Client: The target is a bacterial DUF4926 domain-containing protein: MKFEPYTDVALTCDLPKHRLKRGDIVKLVDRHIAADGTESYSIEVFNAVGDTIAVTIVPASALEALREDEVFCARPLNLA

The starting antibody Fv, each chain numbered sequentially: VH: QITLKESGPTLVKPTQTLTLTCTFSGFSLDESDGVTSWIRQPPGKALEWLASIYSRDIKVYNPSLKSRLTVTKDTSKNQVVLTMTNMDPVDTATYYCARGEGGKNRYWGQGTLVTVSS VL: DIQMTQSPSSLSTSVGDRVTITCRASQDIDIFLAWYQQKPGKAPKLLIYDATTLQSGVASRFSGSGSGTDFTFTISSLQPEDVATYFCQQYLELPWTFGQGTKLEIK

A model of the two together, with the target as the first chain:
Amino acid sequence: MKFEPYTDVALTCDLPKHRLKRGDIVKLVDRHIAADGTESYSIEVFNAVGDTIAVTIVPASALEALREDEVFCARPLNLA
Amino acid sequence: QITLKESGPTLVKPTQTLTLTCTFSGFSLDESDGVTSWIRQPPGKALEWLASIYSRDIKVYNPSLKSRLTVTKDTSKNQVVLTMTNMDPVDTATYYCARGEGGKNRYWGQGTLVTVSS
Amino acid sequence: DIQMTQSPSSLSTSVGDRVTITCRASQDIDIFLAWYQQKPGKAPKLLIYDATTLQSGVASRFSGSGSGTDFTFTISSLQPEDVATYFCQQYLELPWTFGQGTKLEIK
Repeated sequence: MKFEPYTDVALTCDLPKHRLKRGDIVKLVDRHIAADGTESYSIEVFNAVGDTIAVTIVPASALEALREDEVFCARPLNLA
Repeated sequence: QITLKESGPTLVKPTQTLTLTCTFSGFSLDESDGVTSWIRQPPGKALEWLASIYSRDIKVYNPSLKSRLTVTKDTSKNQVVLTMTNMDPVDTATYYCARGEGGKNRYWGQGTLVTVSS
Repeated sequence: DIQMTQSPSSLSTSVGDRVTITCRASQDIDIFLAWYQQKPGKAPKLLIYDATTLQSGVASRFSGSGSGTDFTFTISSLQPEDVATYFCQQYLELPWTFGQGTKLEIK
């Protein structure tokens, strides 16, 4: 099992459909294991005030653990 | 054997608030991971997902109804509760609770028909 | 929202026949599709999840196939107890949505 549900992780790639970018922080809320052993995760994404803005399933390869040498920054939605 | 049972009023007047309770038997909500969902089915129509609550008290709501819905969990009573405000006759449906993972609904209650009329 | 469209809306066939029901998603949902059986007056029962995986305790005559937008549910040899309405459901993203159902009857 690569990640544990109910932990925060970062995206390794953009998810344009949901207006999310590489490095955005997401919460894992469920793990899906396909018949061939492929791991995917349900992610829930919150805006800065705690509202849910997206829930979707991504492959484990779209996720990475947070690191000690990183700090969080606020990124505006809908801006380039 | 895991079972779920919906309880609450079967007749509600327009504008009133509906409170439905899902009671679990055969496992403990505080000892297991999973998702409890509320889903309704108007007579002769498709199922509609309303709201879900995860084991860590994370809640998700159907965006079209989110202003009217609240889902909560009481692990001491082994219950999940749905509250839906400002009921209207179009909300007449059979209401189900279900349990599973990430939108998959493995266990279902028997359902309770809620009629909204004057 | 991802719309789920089933075909046909109803079907009448004989015991022992092969039954095929299709479900189309309005957007790519990968494999995140479930099939349910609902008998009159009863709650739905999960038969298949992840498009092709049979739920524990479900008879082997039921199967599913597909990925992306086009999915198929099959009963290899219809039995009398299979009279029900069958629904697909996507769970890739919120709101989780269901097909309108296919009512299956025996001639």

Consultant: All structures and binding effects here are computed predictions, not experimental measurements.

Client: The first mutant combines heavy D33E, R56L and V60K with light L92D. What happens?

Consultant: Heavy R56 rests on target Y6, heavy D33 and V60 make marginal contact, and light L92 holds target I57 through packing and backbone pairing. Predicted affinity decreases sharply. No reliable pose emerges, so the cause is unclear.

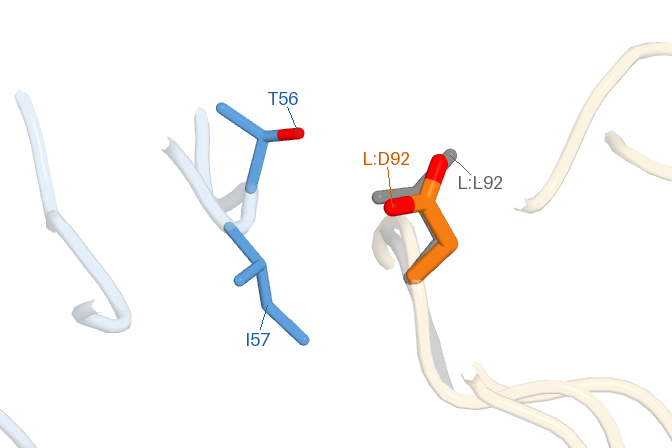
Light L92D overlaid on the earlier pose near target T56 and I57, with the old side chain gray, the new orange and the target blue. These views use one predicted model apiece and draw its polar contacts as dashes; the text goes by what most predictions agree on, which may be fewer bonds.

Client: And light F32I?

Consultant: This CDR-L1 ring lies against target I57. The mutant is a far poorer predicted binder. Its placement is uncertain, but isoleucine probably cannot replace the broad aromatic surface.

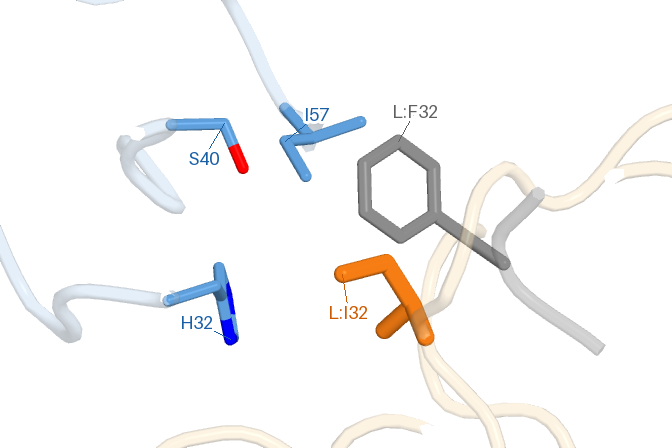
Light F32I near target H32, S40 and I57.

Client: Heavy R56K with light L94T?

Consultant: The old residues touch target Y6 and V55, respectively. Predicted affinity increases greatly, making this the current lead. Both contacts persist, while target V55 gains backbone pairing with light T94 and packing from heavy V60. Threonine may favor that strand-like arrangement, though neither substitution is isolated.

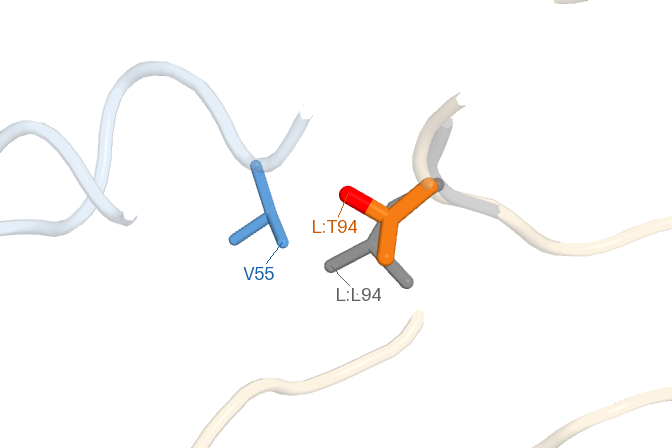
Light L94T beside target V55.

Client: Heavy K56R, E101R and G102M, plus light E93D?

Consultant: Heavy K56 touches target Y6, while heavy E101 grazes target D30 and heavy G102's backbone bonds to it. Light E93 engages target K17, H18 and T56. Predicted affinity decreases steeply, with no dependable structure to explain why.

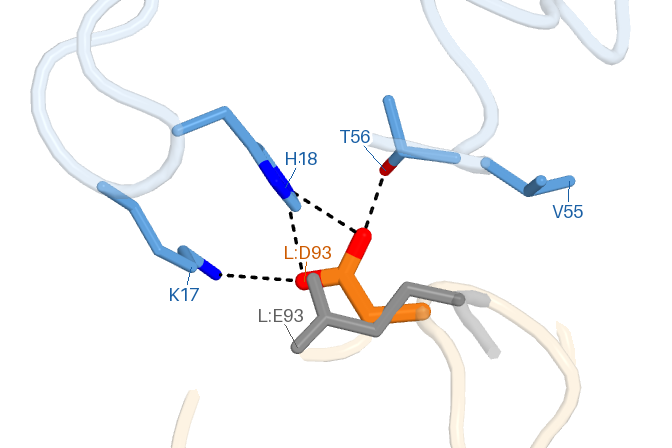
Light E93D near target K17, H18 and T56.

Client: What about heavy D33M?

Consultant: This CDR-H1 aspartate only brushes target Y6. Predicted affinity is essentially unchanged, so the current lead stays. Methionine reaches target P5, apparently to little benefit.

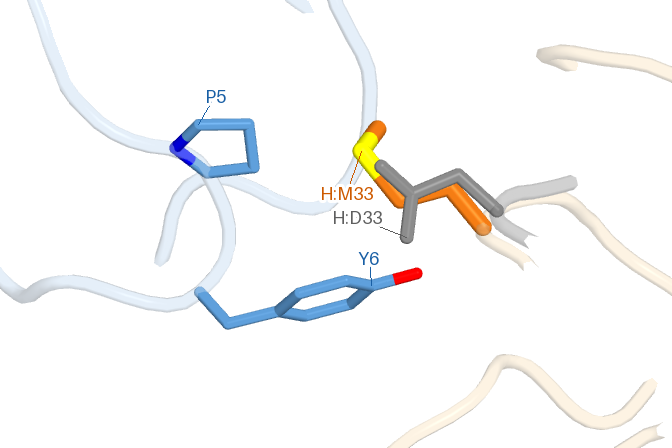
Heavy D33M beside target P5 and Y6.

Client: Light E93D alone?

Consultant: The CDR-L3 glutamate forms a salt bridge with target K17, hydrogen-bonds to H18 and touches T56. Predicted affinity increases, and this becomes the current lead. Aspartate gives up the bridge here but bonds to both target H18 and T56, while CDR-H2 gains packing. The shorter side chain may let the antibody sit closer.

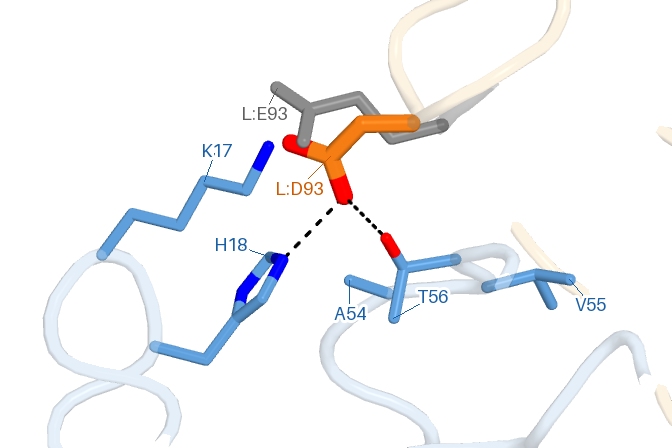
Light E93D among target K17, H18 and T56.

Client: Heavy S28L and G102N?

Consultant: Heavy S28 has no stable contact, and G102, in CDR-H3, bonds to target D30 through its backbone. Predicted affinity holds level, and neither is kept. Asparagine adds a hydrogen bond to target S42, perhaps offset by heavy S55 losing its backbone bond to target Y6.

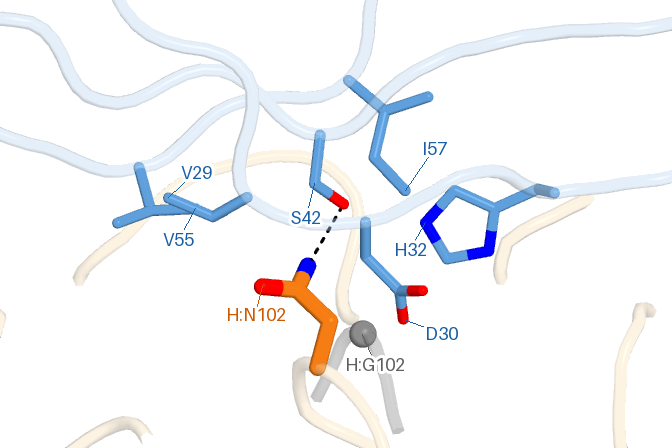
Heavy G102N near target D30, H32 and S42.

Client: Heavy D33G, G102F and K104A, with light F32P?

Consultant: In order, the old residues brush target Y6, bond to D30, graze H32 and cover I57. This is a much poorer predicted binder, with no trustworthy pose. Losing the light F32 ring is one plausible contributor.

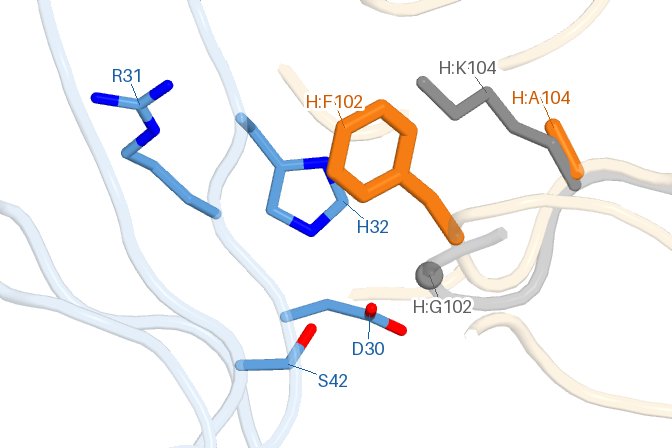
Heavy G102F and K104A near target D30, R31 and H32.

Client: Heavy G102K with light D93N?

Consultant: The glycine bonds to target D30, the aspartate to target H18 and T56. Predicted affinity decreases greatly. Of those bonds, only the one to T56 survives, and lysine merely skims target I33. Either a poorly fitting lysine or the missing negative charge could be responsible.

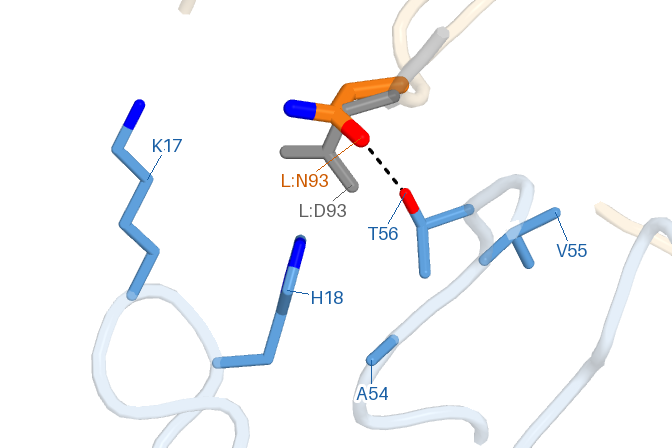
Light D93N near target K17, H18 and T56.

Client: Heavy I58V, E101R, G102N and K104I?

Consultant: Heavy I58 touches target Y6, V29 and E44, while the CDR-H3 residues offer little beyond the backbone bond to target D30. This is a better predicted binder and becomes the current lead. Heavy R101 forms a salt bridge with target D30, and heavy N102 bonds to target D30, S42 and the R31 backbone. Light F32 and D50 gain contact with target H32. Heavy V58 retains target V29 and E44, while heavy I104 has no lasting partner. Reversing the charge beside target D30 probably helps, though the substitutions arrive together.

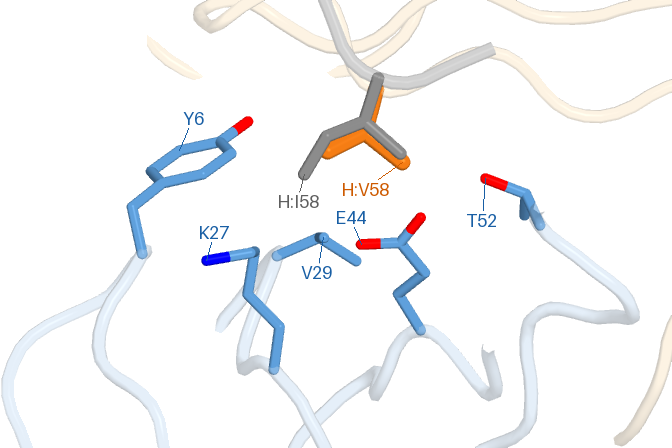
Heavy I58V near target Y6, V29 and E44.

Client: How does heavy Y54R fare?

Consultant: This CDR-H2 tyrosine nestles against target Y6, V29 and V55. Predicted affinity decreases sharply. Arginine makes its own hydrogen bonds, but heavy S55 and K56 lose their hold on target Y6. This largely hydrophobic patch seems to prefer a ring.

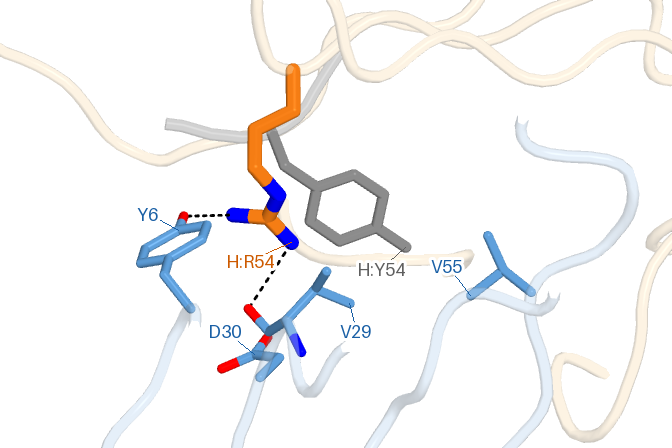
Heavy Y54R among target Y6, V29 and V55.

Client: Heavy G34Y with light F32I, D50Y and D93R?

Consultant: Heavy G34 skims target D30, and light F32 and D50 meet target H32. Light D93 bonds to target H18 and T56 and, in the current lead, bridges to K17. The mutant is a far poorer predicted binder and cannot be placed reliably. Arginine may repel target K17, and light F32I is already unfavorable alone.

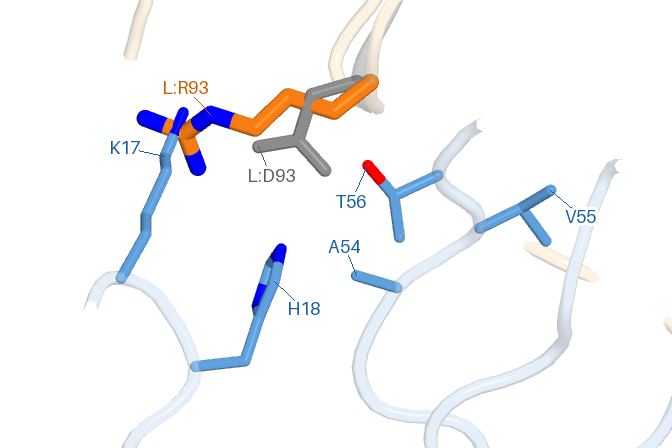
Light D93R overlaid on the earlier pose near target K17, H18 and T56.

Client: Heavy S55D with light F32Y, D93S and T94E?

Consultant: Heavy S55 bonds to target Y6. The light residues hold target H32 and I57, the K17/H18/T56 cluster, and V55, respectively. Predicted affinity decreases greatly. Heavy D55 lets go of target Y6, and light S93 keeps only target T56. Those losses probably outweigh light Y32's new bond to target S40.

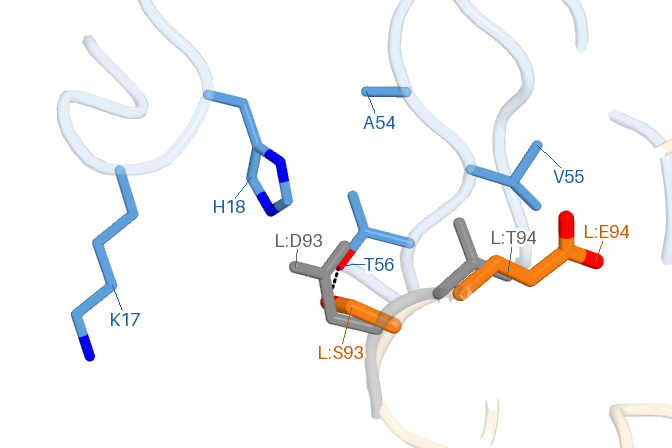
Light D93S and T94E near target K17, H18, V55 and T56.

Client: Heavy R101L by itself?

Consultant: The arginine pairs with target D30. Predicted affinity decreases steeply. Leucine hardly reaches that aspartate, suggesting that the salt bridge matters considerably.

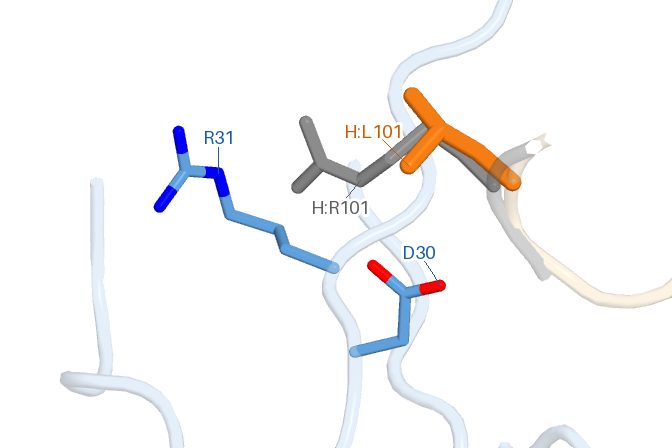
Heavy R101L beside target D30 and R31.

Client: And light F32S?

Consultant: The ring spans target H32 and I57. Serine gives a much poorer predicted binder. It only grazes target I57, again suggesting a need for a broad surface.

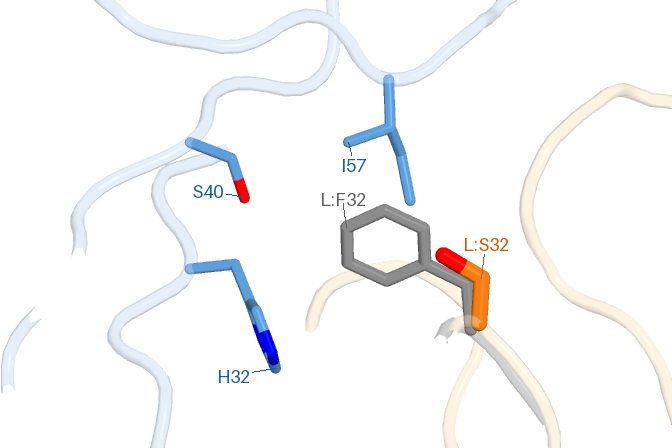
Light F32S near target H32, S40 and I57.

Client: Heavy G34V and Y54F?

Consultant: The glycine skims target D30, and the tyrosine covers target Y6, V29 and V55. Predicted affinity decreases. Phenylalanine loses target Y6, valine finds no stable partner, and heavy N102 loses its backbone bond to target D30. The missing hydroxyl or valine's added bulk could explain this.

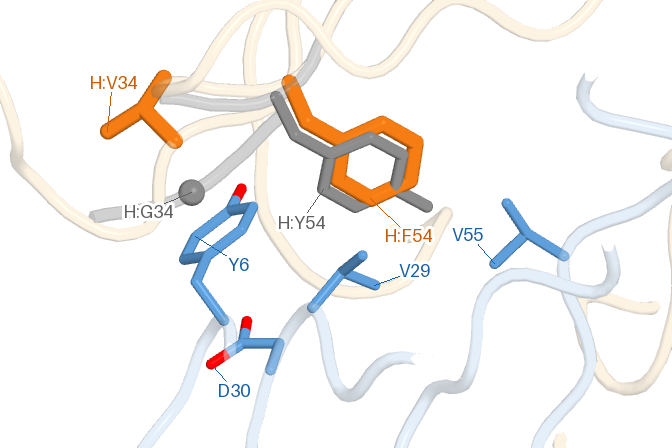
Heavy Y54F and G34V near target Y6, V29, D30 and V55.

Client: Heavy S55F and N102Y, with light D93L and T94L?

Consultant: All four old residues make hydrogen bonds, with partners including target Y6, S42, H18 and V55, respectively. Predicted affinity decreases sharply. No convincing pose results, plausibly because bulkier, less polar side chains cannot reproduce those bonds.

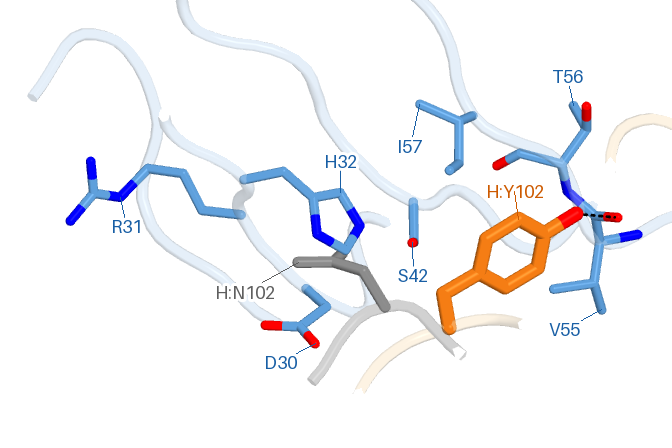
Heavy N102Y near target D30, R31, H32 and S42.

Client: Which design is best overall?

Consultant: The one carrying heavy R56K, I58V, E101R, G102N and K104I with light E93D and L94T. It has a confidently modelled interface and is a far better predicted binder than the start: VH: QITLKESGPTLVKPTQTLTLTCTFSGFSLDESDGVTSWIRQPPGKALEWLASIYSKDVKVYNPSLKSRLTVTKDTSKNQVVLTMTNMDPVDTATYYCARGRNGINRYWGQGTLVTVSS VL: DIQMTQSPSSLSTSVGDRVTITCRASQDIDIFLAWYQQKPGKAPKLLIYDATTLQSGVASRFSGSGSGTDFTFTISSLQPEDVATYFCQQYLDTPWTFGQGTKLEIK

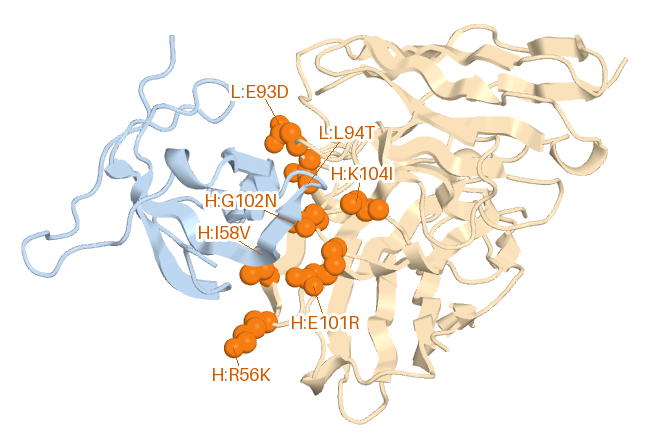
The final complex, with the target pale blue, the binder pale orange and substituted side chains as orange spheres.

Client: What does this target want from a binder?

Consultant: The predictions favor CDR-L3 backbone pairing with the target strand from V55 to I57, using hydrophobic light L92 and small, polar light T94. Between them, a short acid at light 93 suits target K17, H18 and T56. Light F32 supplies a ring against target H32 and I57, and light D50 bonds to that histidine.

On the heavy chain, they favor tyrosine at 54 against target Y6, V29 and V55, with serine at 55 bonding to target Y6. Heavy 101 suits arginine opposite target D30, accompanied by a compact, polar asparagine at heavy 102.

They argue against removing the rings at light 32 or heavy 54, or the positive charge at heavy 101. Large residues at heavy 102 and non-acidic ones at light 93 also look unfavorable, though that evidence comes only from combined substitutions.